# Side-chain chemistry at a minibinder interface with a staphylococcal IsaB family protein

A protein surface that mixes aromatic rings with charged and polar groups poses a problem of balance: a binder must cover the nonpolar parts without leaving buried polar groups short of partners. The target here, an immunodominant staphylococcal antigen IsaB family protein from Staphylococcus agnetis, presents such a surface on its strands and neighbouring loops.

Target sequence: MHKFTAVFLLNSVLLGYFTEDRVKANEVSSTYLENKLESEKMYNFVGNASKKATFIINKEFIDSLDNGKLRFNGYIIKQNTNSDVEYKKVFDSQVIAISNNKAKSISFYINDELVSLSDVKKVYNKDKLKHIPYTNEDARYPEDGAYIYKGDKIYLQFEVSNNYLTFVTLGSPETE

Starting minibinder, 72 residues: MSLVDEYLEKLEKAKNVEEIKNLVVEFQKRRKEISSVSSKEYKKLRHYVILDLVDFGDTAPAKVFADSSKRR

The two are predicted to dock like this:
Amino acid sequence: MHKFTAVFLLNSVLLGYFTEDRVKANEVSSTYLENKLESEKMYNFVGNASKKATFIINKEFIDSLDNGKLRFNGYIIKQNTNSDVEYKKVFDSQVIAISNNKAKSISFYINDELVSLSDVKKVYNKDKLKHIPYTNEDARYPEDGAYIYKGDKIYLQFEVSNNYLTFVTLGSPETE
Amino acid sequence: MSLVDEYLEKLEKAKNVEEIKNLVVEFQKRRKEISSVSSKEYKKLRHYVILDLVDFGDTAPAKVFADSSKRR
């Protein structure tokens, strides 16, 4: 349960209510606080993404790509930026950092067969998933290649080889 | 064993930033060879070279390598 997060958010909201009508504030603060906590709730991932990659098919993670409420290894994604960048490693992830808490993109490589393309297709909206097939020696199966999920706020790009996800990027793809 | 696998093995065995920088020079000489054969293996190798450069605390060389290697 998220008691510590809820307690922190409750303290912030309750401080605001001490400046309002206390009778209505008490009644509103109970309902308002519950709605505000849910609306401000971030999907928060921390760790070695290459080893814990099954979060990719988690519903709350997928929703965060559309609503933008994602924190990943301490970073929020600011994918449409011209800011200068610095390369960092946080756990096993490559972070293209704009600042100490904002990243243009975050990427990692999955060496194990943890997430299949079939799993992704079961839970992602296929209309938002674009496929760029490999050519030449990279192509082994018709569904191999790069895929881009165009979330409303955050893009997820991944490569598929032999039915499994390999290279994964959150935010702006680093392409030329 | 692929050329990319050979480079990844050398990166894993590297003991200091100077050995990694030497591998980067070697990689850049063969960059077109690697990228023309396999775009996916090129991205994998590039990813791990950048991580190793950052890991040794050498973020400026990491950015120089990253900027020069994405232009293919």
């Amino acid at each position: 349960m998220h008691k510590f997060t809820a307690v922190f958010l409750l303290n912030s909201v309750l401080l605001g209510y001490f400046t309002e009508d206390r009778v209505k504030a008490n009644e509103v603060s109970s309902t308002y606080l519950e709605n505000k906590l849910e609306s401000e709730k971030m999907y928060n991932f921390v760790g070695n993404a290459s080893k814990k990659a099954t979060f990719i098919i988690n519903k709350e993670f997928i929703d965060s790509l559309d609503n933008g409420k994602l924190r990943f290894n301490g970073y929020i994604i600011k994918q449409n930026t011209n800011s200068d960048v610095e390369y960092k490693k946080v756990f096993d992830s490559q972070v293209i950092a704009i600042s100490n808490n904002k990243a243009k993109s975050i990427s990692f490589y999955i060496n194990d067969e943890l997430v299949s393309l079939s799993d992704v297709k079961k839970v992602y909206n296929k209309d938002k998933l674009k496929h760029i097939p490999y050519t030449n020696e990279d192509a082994r199966y018709p569904e191999d290649g790069a895929y881009i999920y165009k979330g409303d706020k955050i893009y997820l790009q991944f490569e598929v080889s032999n039915n499994y996800l390999t290279f994964v990027t959150l935010g702006s793809p680093e392409t030329e | 064993m692929s050329l990319v696998d050979e480079y990844l093995e050398k990166l894993e065995k590297a003991k200091n930033v100077e050995e990694i920088k030497n591998l980067v020079v070697e990689f850049q000489k063969r960059r077109k060879e690697i990228s023309s054969v396999s775009s996916k293996e090129y991205k994998k190798l590039r990813h791990y070279v950048i991580l190793d450069l950052v890991d040794f605390g050498d973020t400026a060389p990491a950015k120089v390598f990253a900027d020069s290697s994405k232009r293919r």

All structures and outcomes below are computed predictions, plausible but untested by experiment. Each variant carries one or more swaps in the template, meaning the best design at that point. Target residues are always labelled as such; all others belong to the binder, which meets the target mainly through helix 3.

## The two ends of helix 3

F56L replaces a phenylalanine at the end of helix 3 that has no steady contact with the target. Placed in the template, it shifts predicted binding favorably and is carried forward. L56 makes no steady contact either, but P61 and A62 now rest against target Y87 in place of K63 and A66, and K63 also leaves target V85. The benefit is probably indirect, arising from how the following loop and helix 4 settle.

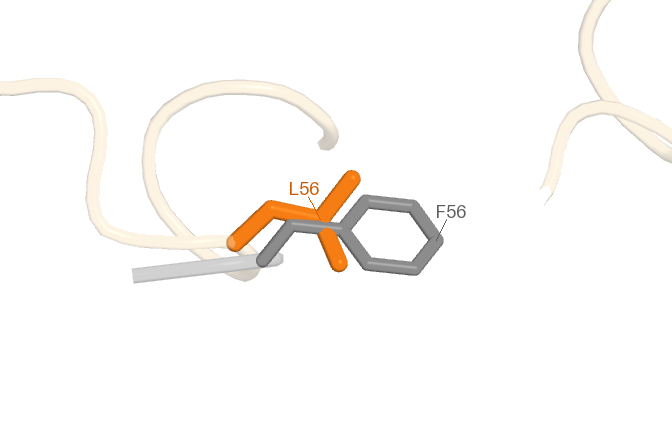
F56L, with the old side chain gray and the new one orange; target residues, blue in the close-ups, are too distant to be drawn here. Throughout, dashed lines are the polar contacts of just the one model drawn; the description keeps to bonds found in a majority of the models.

Next examined is S39K, at the start of helix 3, where the template's serine has no steady partner. Predicted binding is diminished. The K39 backbone hydrogen-bonds to target D138, but the contacts around target Y87 revert to their starting arrangement, which may outweigh that bond.

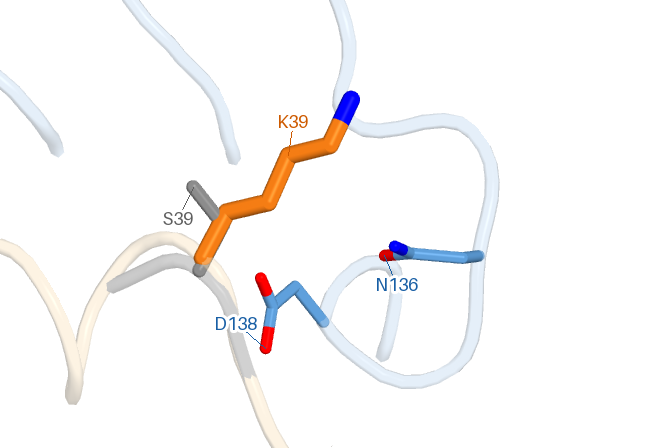
S39K beside target N136 and D138.

## The helix face over the strands

L51A shortens a helix 3 leucine that lies against target K89 and Q94. Predicted affinity falls sharply relative to the template, and the binder can no longer be placed with confidence. The leucine probably supplies essential nonpolar contact with the carbon stems of these polar residues, which alanine is too short to cover.

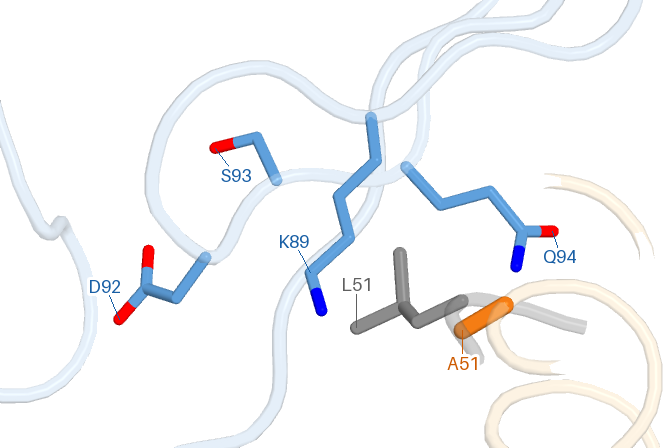
L51A with target K89, D92, S93 and Q94.

R46F+D55E alters two salt-bridging residues of helix 3: R46 pairs with target E174, and D55 both pairs with and leans on target K89. Modelled recognition of the target is much poorer. The binder shifts, F46 finds no steady partner, and E55 keeps the bridge but not the packing. Y48 also leaves target Y109, although K40 and K43 gain contacts. The lost charge pair is a plausible cause, but the swaps cannot be separated.

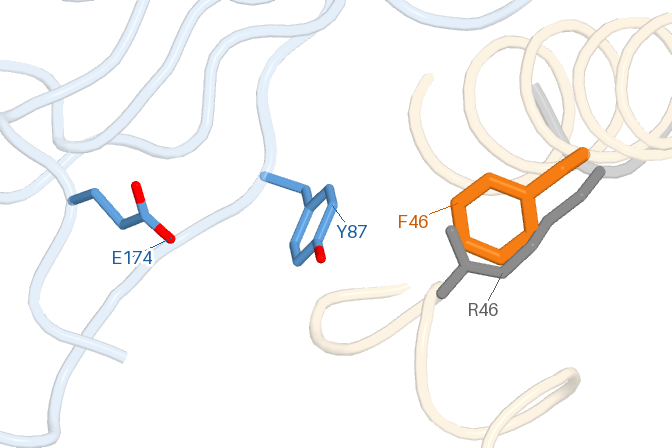
R46F with target Y87 and E174.

Y48R+D55Y removes the aspartate paired with target K89, along with a helix 3 tyrosine that touches target Y109 and hydrogen-bonds to target N111. The binder bearing both swaps is predicted to underperform the template by a wide margin. No reliable placement emerges. Losing either the aromatic contact or the salt bridge could be responsible.

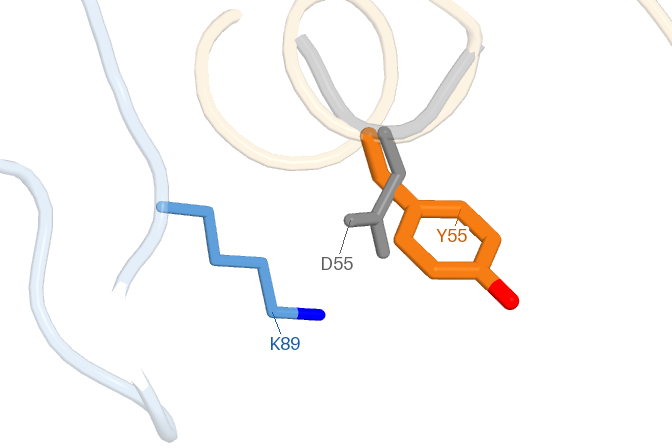
D55Y near target K89, with the variant laid onto the template's pose.

Y48W exchanges the same tyrosine, the partner of target Y109 and N111, for a larger aromatic residue. The modelled complex is far less tight than the template's. The binder moves, W48 only grazes target Y109, and V54 loses target K89. Aromatic character alone appears insufficient: tyrosine probably offers both a suitable shape and a hydroxyl that reaches target N111.

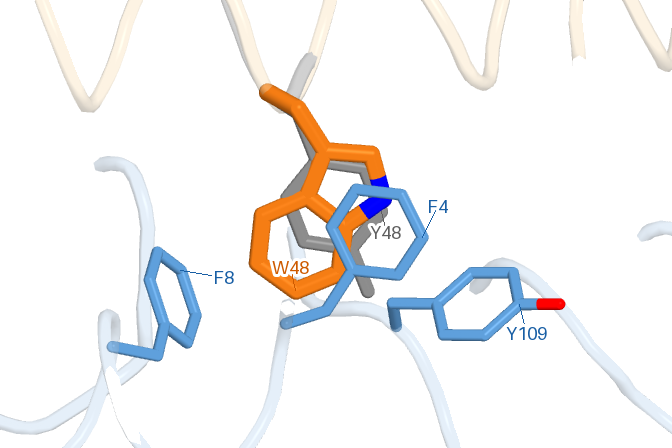
Y48W with target F4, F8 and Y109, the old binder laid onto the new pose.

## Around target Y87 and K89

V24I+V54D changes a helix 2 valine with no steady target contact and a helix 3 valine seated against target Y87, K88 and K89. Together the swaps shift predicted binding very unfavorably, leaving no well-defined complex. A carboxylate is costly to shield from water, which casts suspicion on V54D, although this pair cannot exclude an effect of V24I.

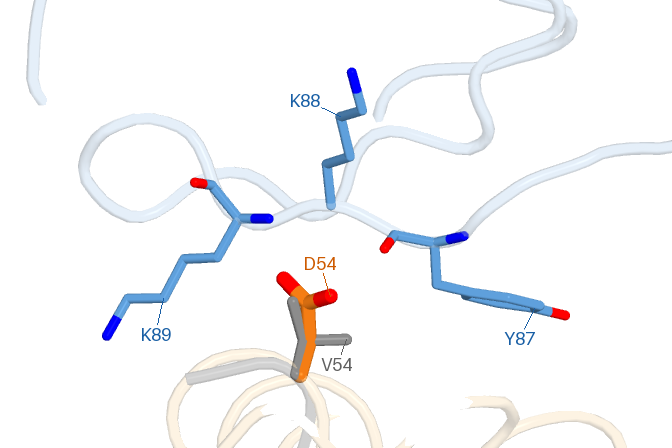
V54D with target Y87, K88 and K89, the variant laid onto the template's pose.

Here I50N+P61W is examined. I50, in helix 3, touches target Y87 and Q94, while P61, in the following loop, also meets target Y87. Predicted binding is greatly diminished. In a shifted pose, N50 merely brushes target Q94 and W61 has no steady partner. K43 and H47 gain contacts, but K40 loses target Y134 and S161, and R46 loses its salt bridge. Uncovering target Y87 may be the cost, and either swap could contribute.

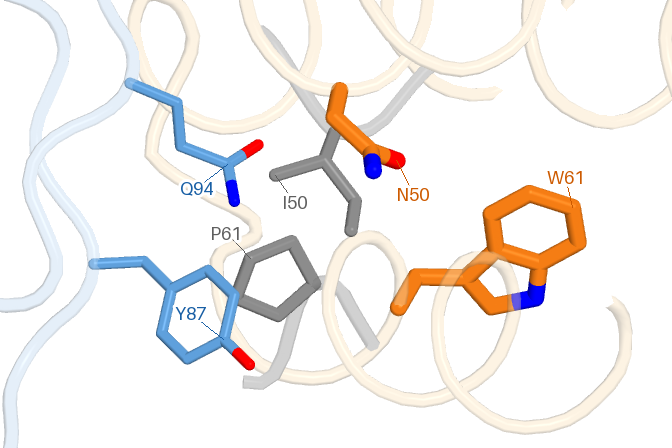
I50N+P61W with target Y87 and Q94.

L51Y+A62G enlarges the leucine over target K89 and Q94 and removes the methyl group of a helix 4 alanine that touches target Y87. Computed affinity falls steeply, and the binding geometry becomes uncertain. Taken with L51A, this suggests that position 51 needs an intermediate size, though glycine could also loosen helix 4.

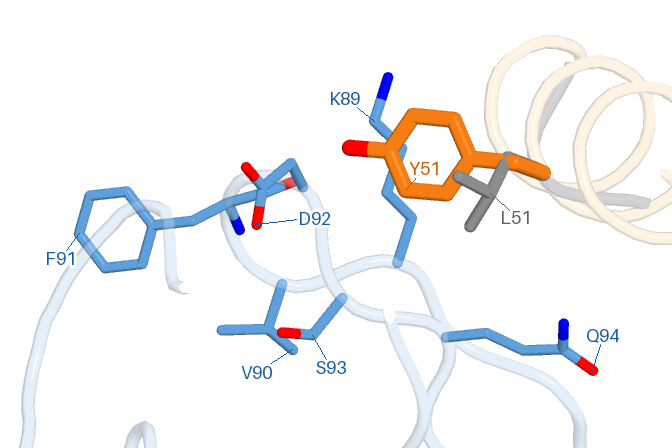
L51Y with target K89, V90, F91, D92, S93 and Q94, the variant laid onto the template's pose.

V54D now appears alone, replacing the valine against target Y87, K88 and K89. Predicted recognition is much poorer, again without a dependable placement, so this swap is damaging without V24I. Despite the nearby target lysines, the spot seems to behave as a nonpolar surface, probably formed by the tyrosine ring and the carbon atoms of the lysine residues.

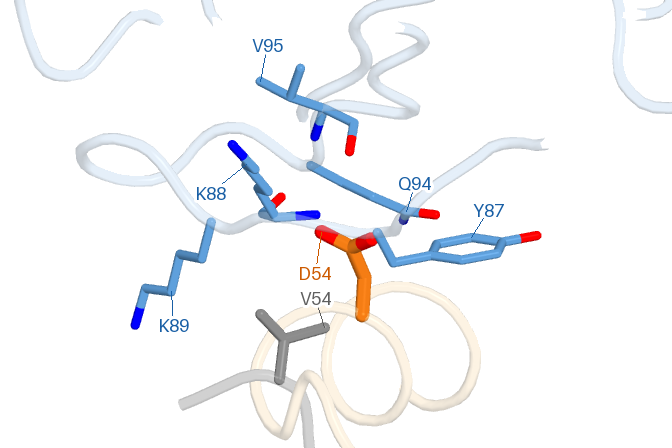
V54D among target Y87, K88, K89, Q94 and V95, the variant laid onto the template's pose.

## Target Y109 and the flanking contacts

K44N+Y48M replaces two helix 3 residues that, in the template, each lie against target Y109 and hydrogen-bond to target N111. This binder is expected to underperform the template severely. Its position on the target is unresolved. Asparagine lacks lysine's reach and charge, and methionine lacks tyrosine's ring and hydroxyl, so either swap might weaken this patch.

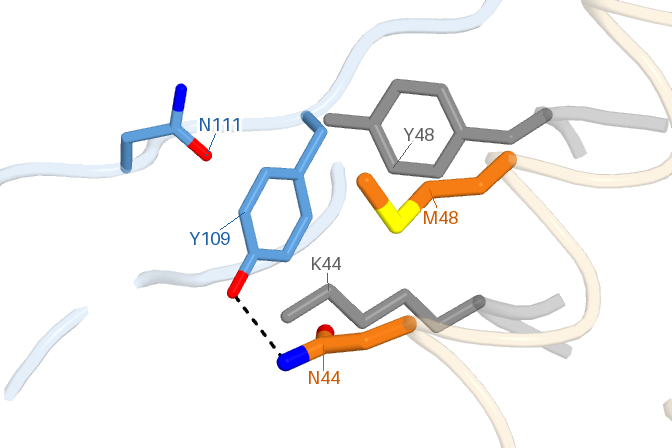
K44N+Y48M with target Y109 and N111.

K44G removes only the lysine side chain from target Y109 and N111. The variant is predicted to bind far less tightly than the template. The binder repositions, with new backbone hydrogen bonds from G44, V37 and H47 to target Y109, N136 and Q94, respectively. Meanwhile, H47 trades target F108 for target Y109, Y48 loses target N111, and P61 leaves target Y87. Backbone bonds apparently cannot replace a long side chain here, and glycine may also destabilize the helix.

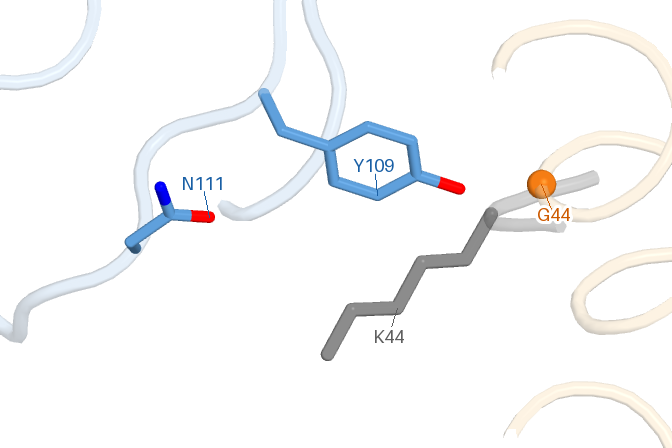
K44G with target Y109 and N111.

K44R+V54I changes that same lysine, at target Y109 and N111, and the valine against target Y87, K88 and K89. Placed in the template, the pair shifts predicted binding favorably and is carried forward. R44 stays against target Y109 without the bond to target N111, and I54 keeps the valine's partners. S39 gains a hydrogen bond to target E159. K40 settles against target S161 and T166, giving up its hydrogen bond to the former and its contact with target Y134, while H47 leaves target F167. Both swaps add bulk while preserving chemical character, which may improve the fit, but neither can be credited alone.

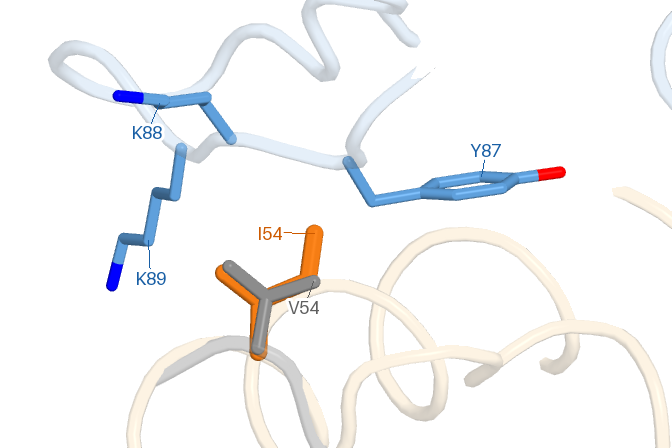
V54I with target Y87, K88 and K89.

Now K40R+Y48N is examined. K40, early in helix 3, touches target S161 and T166 and makes a backbone hydrogen bond to target Y109, while Y48 hydrogen-bonds to target N111. Predicted binding is strongly diminished. R40 forms a salt bridge with target D138 and a hydrogen bond to target S161, but approaches the like charge of target R140. N48 has no steady contact. H47 regains target F167 but loses its hydrogen bonds to target D92 and Q94, and S39 loses its bond to target E159. Repulsion at position 40, insufficient reach at position 48, or both may be responsible.

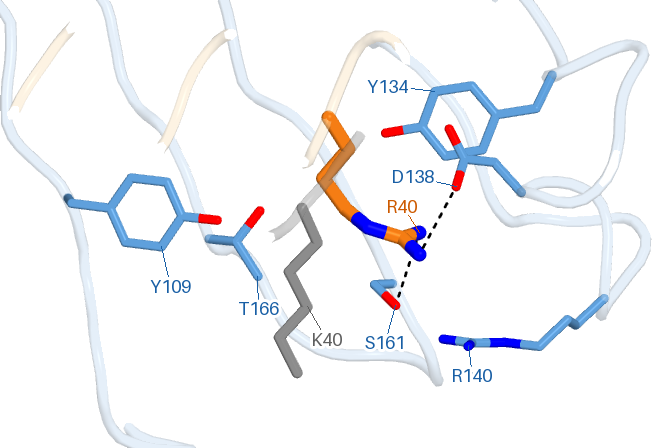
K40R with target Y109, Y134, D138, R140, S161 and T166.

S35K+R44F changes a loop serine without a steady target contact and the arginine lying against target Y109. Predicted affinity falls far below the template's. K35 finds no steady partner, and F44 still touches target Y109 in a shifted pose. S39 loses its bond to target E159, K40 returns to its earlier contacts with target Y134 and S161, and H47 regains target F167. These contacts do not fully explain so large a loss, although position 44 may need flexibility and positive charge as well as bulk.

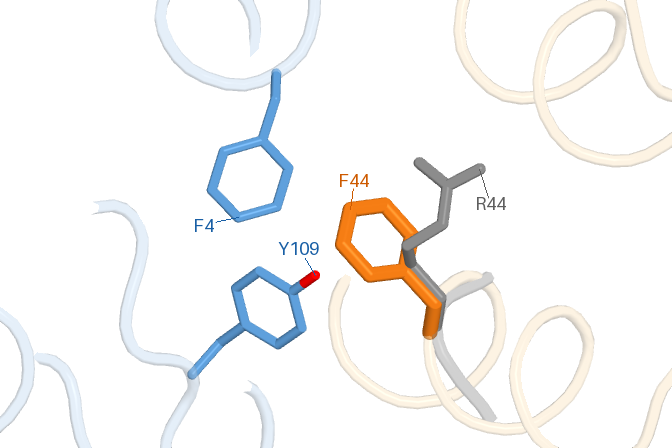
R44F with target F4 and Y109, the old binder laid onto the new pose.

## The interface as a whole

The best design is F56L+K44R+V54I, which has a confidently modelled interface and is predicted to bind far better than the starting minibinder.

Final sequence: MSLVDEYLEKLEKAKNVEEIKNLVVEFQKRRKEISSVSSKEYKRLRHYVILDLIDLGDTAPAKVFADSSKRR

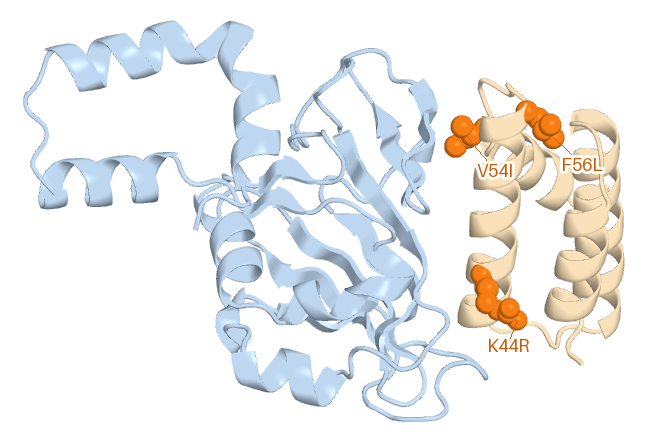
The final complex, with the target pale blue, the binder pale orange and the side chains that differ from the start shown as orange spheres.

The predictions favor a helix that lays medium-sized aliphatic side chains, I50, L51 and I54, across target Y87, K88, K89 and Q94, with P61 also covering target Y87. Beside this patch they favor a long, positively charged residue at position 44 against target Y109, and tyrosine at position 48 reaching target N111. Leucine is preferred to phenylalanine at position 56, apparently through an indirect effect.

In the final model, H47 hydrogen-bonds to target Q94 and the backbone of target D92 while touching target F108 and Y109. Salt bridges join K43 to target E159 and D55 to target K89, and S39 and K40 hold the start of the helix. H47 and K43 are never varied, and K40 and D55 only alongside other swaps, so their requirements are less certain.

Single swaps argue against trimming position 51 to alanine or position 44 to glycine, and against aspartate at 54, tryptophan at 48 or lysine at 39. Paired swaps suggest, less firmly, avoiding new aromatic residues on the binding face and short polar residues in place of larger contacting ones. Overall, the predictions favor preserving the chemical character of each contact, since a new hydrogen bond or salt bridge can accompany a poorer interface.